Sequence changes in a minibinder against a Streptomyces acyl carrier protein

The target was an acyl carrier protein from Streptomyces.

Target sequence: MPTSTELITTTLTETFDLDPSEVTPERTFEELGLDSLALVEMGLMLQERTGVTLNDVPLHTTVGGLAALIDRAEADRAGADRAGADRAGVDRAGVDRPEADRALTAAPNSTR

Starting binder sequence: PPSKWDIVKLRFPEFRAYLDEFKAERRAEAAGKKSEEEIEKEIKAEMDALVKEFAKIILAFLAANQ

Backbone model:
């Protein structure tokens, strides 16, 4: 499983033709030469890979800072999924509200 | 079949070309009338506003989908 830093680095090198050795956690996107449009594009590509909405990333944000934002958002999403399953009373083994489990939780990959 | 992402990826180079033309036109229009520093400041503000609107449209397009 790639880390958020690895995803950011891959996106920068693949889309913006940056040298991977120049992409370090301490560098800001401005220092790497990105402008506002490039940040929007990068954010949307990362959203595609992670499911995290990234719609306002300042140019002075560092690579490490963005990685931390993504990690935090993914943790929040994972917790929401677990809380939602518990709230619906679905325990994969115990409760079985079949329609709730099938309708709500099975859908995470059905949007393609 | 082309995904919404395939569509969105095509819009970025088109929008960047639009921004480049926009900046060139504003520079040509302001040449000799304003300092380059003032011209670049105004262009940046307008470009940032346009990018924000573009991002909003793209995010709505992606969110509205499947």

All structures and effects on binding described here were computed, and none was measured.

1. The first candidate, F12Y/R16D/V51M, ranked far lower than the starting design, which remained the reference (the best design so far). In the reference, binder Phe12 lay against target Leu37, Val40, Glu41 and Leu44, and binder Val51 against target Ser36 and Leu37. Binder Arg16 also met target Leu37 and formed a salt bridge with target Asp35. The candidate could not be placed reliably on the target. An aspartate facing Asp35 plausibly turned attraction into repulsion, although the three changes were not separated.

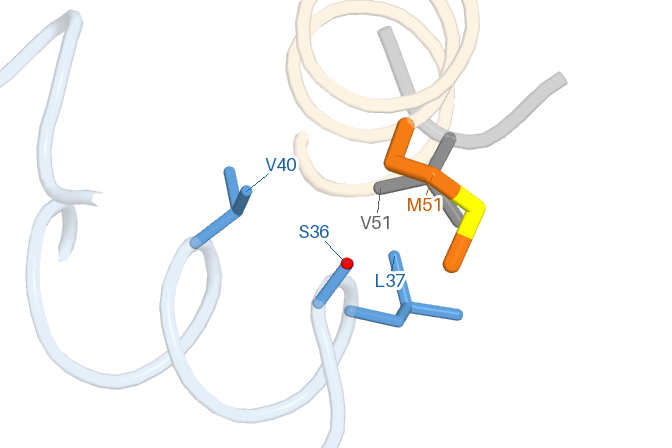
V51M beside target Ser36, Leu37 and Val40, with the old side chain in gray, the new one in orange and target residues in blue. In every panel, a dashed line is a polar contact in that particular model; some don't hold up in repeat predictions, and the text doesn't count them.

2. A55N/L59Q was predicted to bind more tightly and became the reference. Both positions lay in the binder's second helix. Binder Asn55 rested on target Val40, as the alanine had, and binder Val51 now reached Val40 too. Binder Leu59 had leaned on target Asn55, whereas Gln59 formed a hydrogen bond with target Gln47. An amide can both donate and accept hydrogen bonds, so it probably suited this polar site better than leucine did.

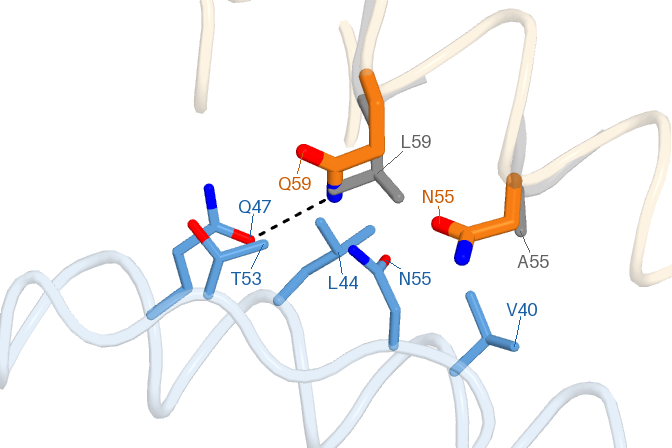
A55N/L59Q with target Val40, Leu44, Gln47, Thr53 and Asn55.

3. W5N/L62F was a poorer predicted binder and was dropped. Trp5, in the binder's first helix, had covered target Leu44, Gln47 and Glu48, but the small asparagine only grazed target Met45 and Glu48. Binder Phe62 met target Leu44 more fully than Leu62 had, while binder Val51 lost target Val40 and binder Gln59 lost its hydrogen bond. The added packing apparently did not make up for these losses and the missing indole ring.

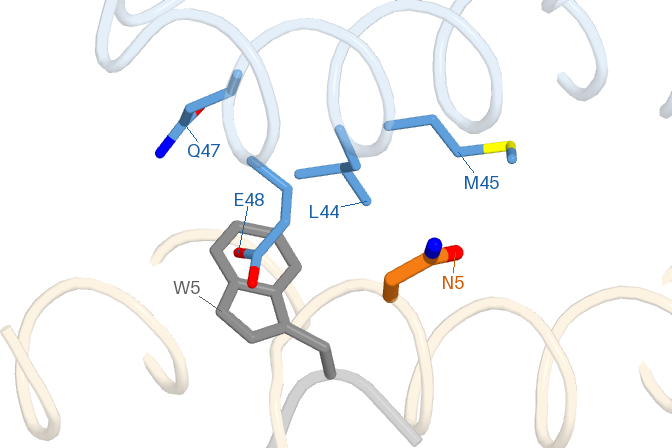
W5N with target Leu44, Met45, Gln47 and Glu48.

4. R16M/N55S was predicted to bind much more weakly, and the reference stood. There, binder Arg16 lay across target Leu37 and paired with target Asp35 and Glu41, while binder Asn55 touched target Val40. The candidate yielded no dependable model of the complex. Methionine retains a long side chain but cannot form salt bridges, a likely cost here, though the serine may also have contributed.

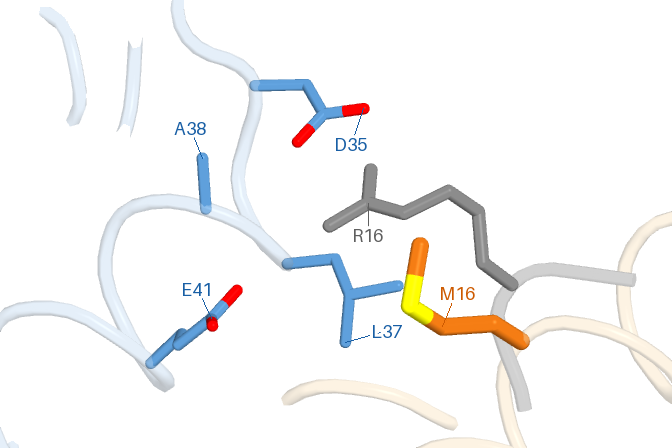
R16M with target Asp35, Leu37, Ala38 and Glu41.

5. R16E/N55I ranked far lower and was discarded. Its position on the target was uncertain, leaving it unknown whether binder Ile55 kept the asparagine's contact with target Val40. Glutamate in place of binder Arg16 would face the acidic target residues Asp35 and Glu41. Three replacements of that arginine had now accompanied large predicted losses, suggesting a need for positive charge, although none was made alone.

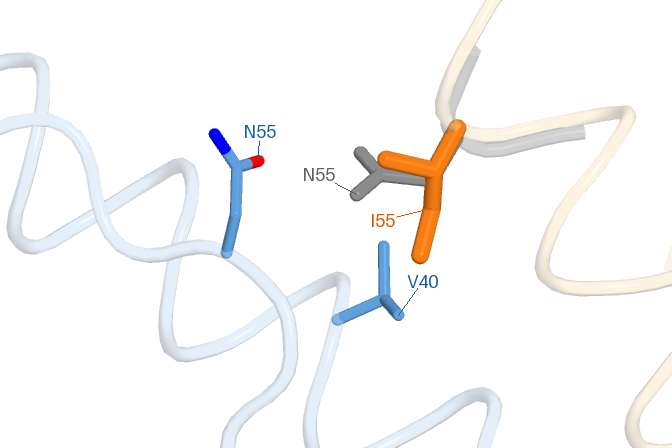
N55I, overlaid on the reference pose, with target Val40 and Asn55.

6. W5I/F12M/F15V produced a predicted loss and was not retained. Binder Val15 kept the phenylalanine's contact with target Leu37. Binder Ile5 held target Gln47 and Glu48 but lost Leu44, and binder Met12 held target Leu37 and Glu41 but lost Val40 and Leu44. Binder Asp6 also came near the like charge of target Glu48, binder Val51 left target Val40, and the hydrogen bond from binder Gln59 disappeared. Removing three rings from the first helix probably left too little hydrophobic cover.

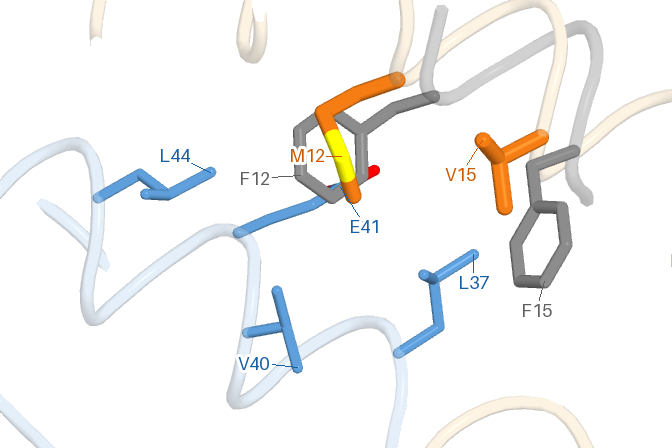
F12M/F15V with target Leu37, Val40, Glu41 and Leu44.

7. F12N/V51N was a much poorer predicted binder, leaving the reference unchanged. Binder Phe12 and Val51 had approached target Leu37 and Val40 from different helices. No reliable arrangement emerged for the candidate. Burying two polar amides against these hydrocarbon side chains would be expected to cost hydrogen bonds to water without replacing them.

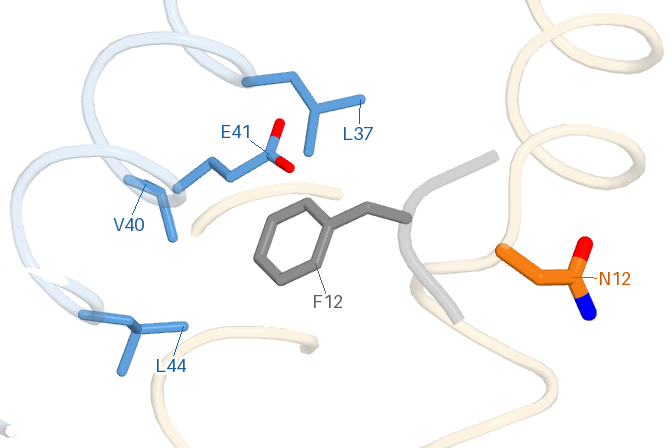
F12N, overlaid on the reference pose, with target Leu37, Val40, Glu41 and Leu44.

8. K9E/F54I gave a large predicted loss and was set aside. Binder Lys9 had only brushed target Met45, and binder Phe54 had rested on target Leu37. The new contacts could not be assigned with confidence. Glutamate may have been repelled by this acidic face of the target, or isoleucine may have covered Leu37 less well than the ring.

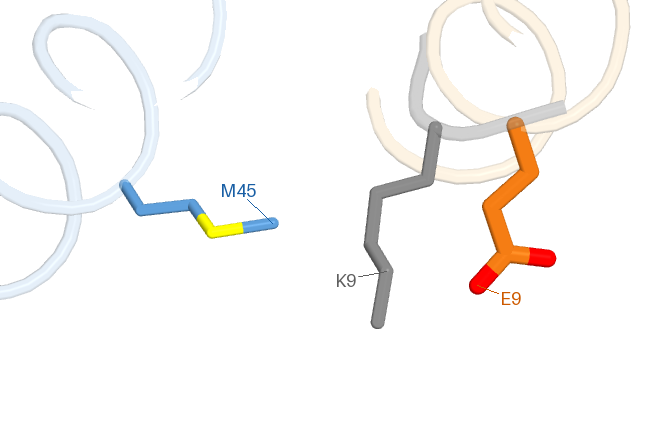
K9E, overlaid on the reference pose, with target Met45.

9. N55V/Q59F ranked lower and was not carried forward. Binder Val55 sat on target Val40 as the asparagine had. Binder Phe59 exchanged the hydrogen bond to target Gln47 for packing against target Leu44 and Asn55, and binder Lys9 settled against target Met45. The extra packing seemed to be worth less than the polar interaction it displaced.

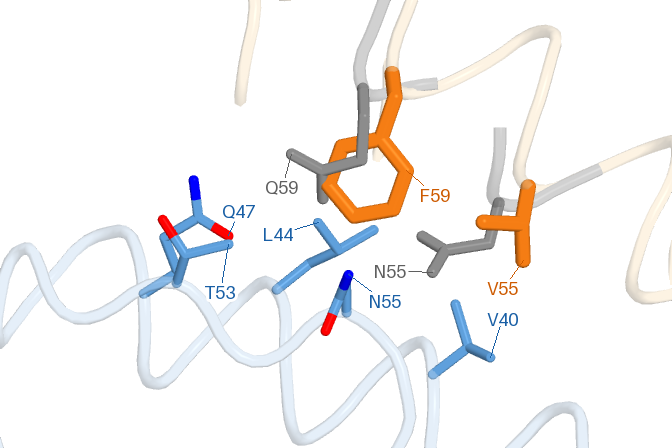
N55V/Q59F with target Val40, Leu44, Gln47, Thr53 and Asn55.

10. F12R/F15Y/D48E was predicted to bind far more weakly and was rejected. Binder Phe12 and Phe15 had both covered target Leu37, and binder Asp48 had hydrogen-bonded to target Ser36. The candidate's complex was too uncertain to interpret. Possible costs included the charge of arginine beside a hydrophobic patch, the added hydroxyl of tyrosine, and a glutamate too long to preserve the hydrogen bond.

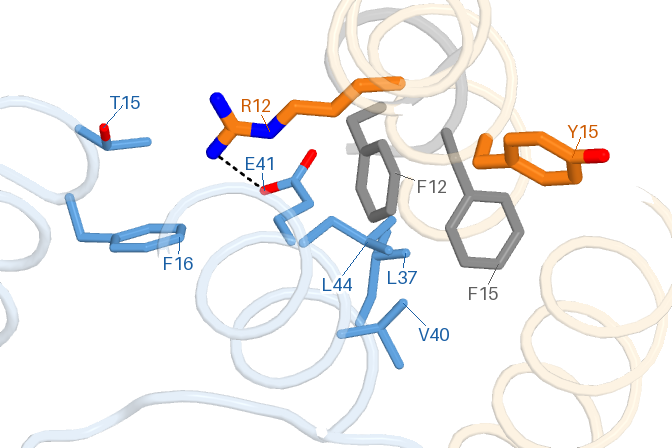
F12R/F15Y with target Thr15, Phe16, Leu37, Val40, Glu41 and Leu44.

11. P1S/E21A/E36P ranked higher and became the reference. These binder positions lay in the N-terminal loop, first helix and second helix, respectively. None contacted the target consistently before or after, so the contacts did not explain the predicted gain. Removing two glutamates may have made the binder's overall charge more compatible with an acidic target.

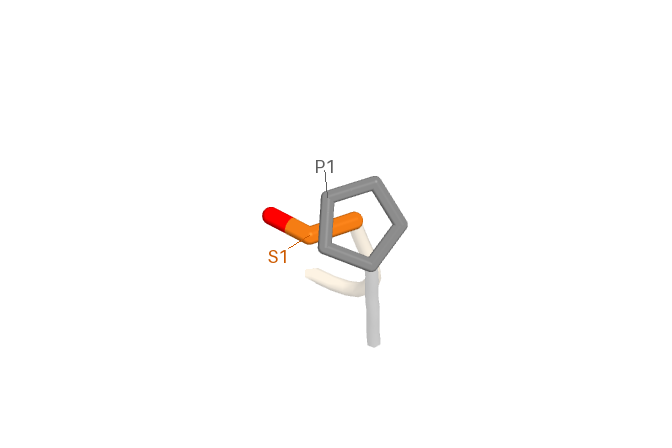
P1S, with no target residue near enough to be drawn.

12. K9R/Q59L was a far poorer predicted binder, and neither change was kept. In the current reference, binder Lys9 formed a salt bridge with target Glu48, which arginine preserved. Binder Leu59 lost the hydrogen bond to target Gln47 and only skimmed target Leu44 and Asn55. Binder Ile58 took over from binder Val8 against Leu44. As in candidates 2 and 9, the result was consistent with a preference for glutamine at position 59.

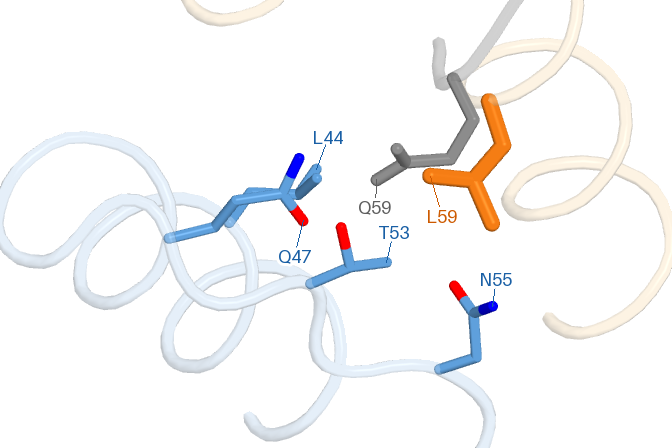
Q59L with target Leu44, Gln47, Thr53 and Asn55.

13. K41R/I57D gave a predicted gain and was adopted as the reference. Both changes lay in the binder's second helix, one conserving a positive charge and the other replacing a hydrophobic side chain with an acid. Neither the old nor the new residues made lasting contact with the target, and the interface offered no explanation.

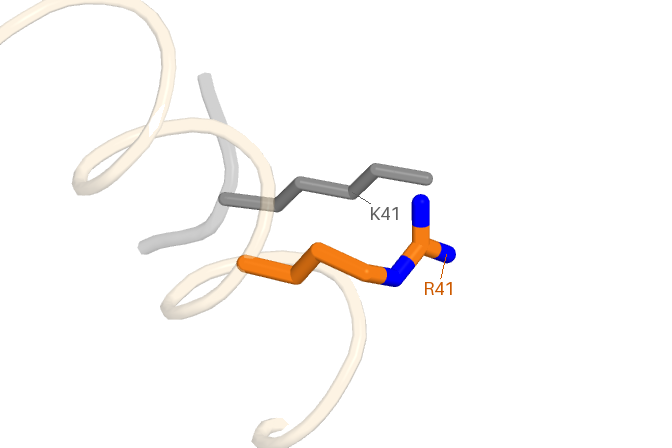
K41R, with no target residue within drawing distance.

14. K52A/L62I ranked about level with the reference, which was retained. Binder Lys52 had made only glancing contact with target Asp56, and alanine made no consistent contact. Binder Ile62, like the leucine, scarcely reached target Leu44 and Gln47. Binder Asp6 again approached target Glu48, without an evident net penalty. Both changed positions appeared peripheral.

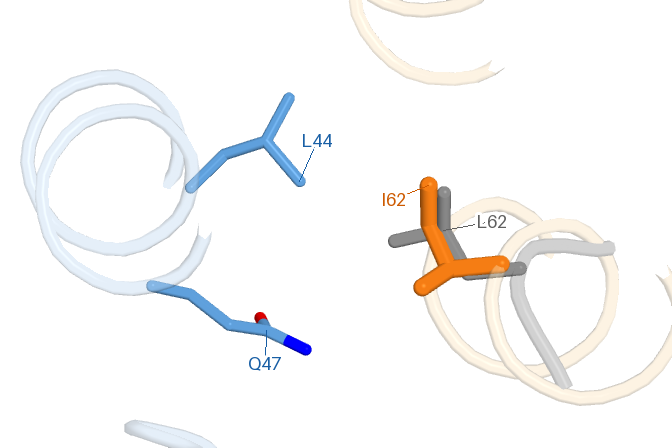
L62I with target Leu44 and Gln47.

15. F12V/P13K/M47S was predicted to bind more tightly and replaced the reference. Binder Val12 kept target Glu41 but gave up the ring's contacts with Leu37, Val40 and Leu44. Binder positions 13 and 47 had no stable target contact in either design. Binder Arg16 switched its salt bridge from target Asp35 to Glu41, and binder Ile58 replaced binder Val8 against target Leu44. These contacts did not clearly account for the gain. Replacing a helical proline with lysine may have steadied the first helix and added favorable charge, but no change was isolated.

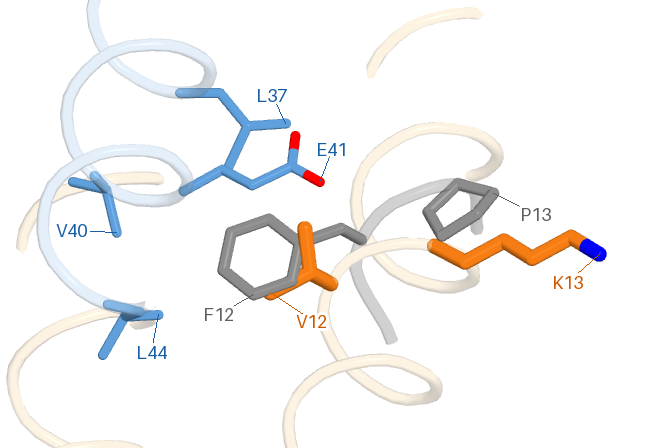
F12V/P13K with target Leu37, Val40, Glu41 and Leu44.

16. F15W/L19W/V51W ranked far lower and was not kept. Binder Phe15 had rested on target Leu37 and binder Leu19 had grazed it, but neither replacement held a target contact. Binder Trp51 retained the valine's contacts with target Ser36, Leu37 and Val40. The binder moved on the target, and its Phe54 reached target Val40. Three bulky indoles probably could not fit around Leu37 in the original arrangement.

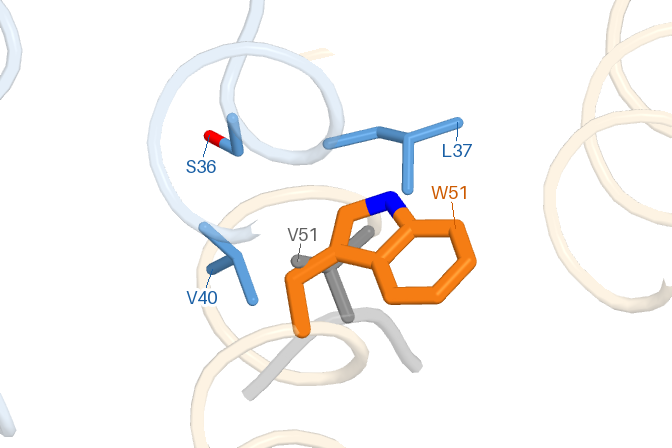
V51W with target Ser36, Leu37 and Val40.

Candidate 15 was the best design overall and ranked far higher than the start. It combined A55N/L59Q, P1S/E21A/E36P, K41R/I57D and F12V/P13K/M47S.

Final binder sequence: SPSKWDIVKLRVKEFRAYLDAFKAERRAEAAGKKSPEEIEREIKAESDALVKEFNKDIQAFLAANQ

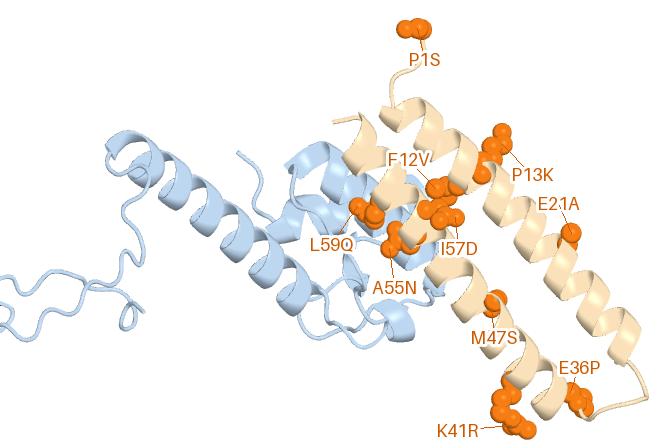
The final complex, with the target in pale blue, the binder in pale orange and side chains that differ from the start as orange spheres.

Overall, the predictions favored hydrophobic cover for target Leu37, Val40 and Leu44. Binder Phe15, Val51 and Phe54 surrounded Leu37, binder Val51 and Asn55 met Val40, and binder Trp5 and Ile58 covered Leu44. Around this patch they favored positive side chains, with binder Arg16 paired to target Glu41 or Asp35 and binder Lys9 to target Glu48. Hydrogen bonds from binder Asp48 to target Ser36 and from binder Gln59 to target Gln47 completed the interface. Binder position 12 accepted either phenylalanine or valine, so it did not require a ring.

The predictions disfavored, on the binder, acids at positions 9 and 16, loss of the charge at 16, smaller residues at 5, polar or charged residues at 12 and 51, hydrophobic residues at 59, and several tryptophans crowded around target Leu37. Because every candidate combined changes, each of these preferences remained an inference.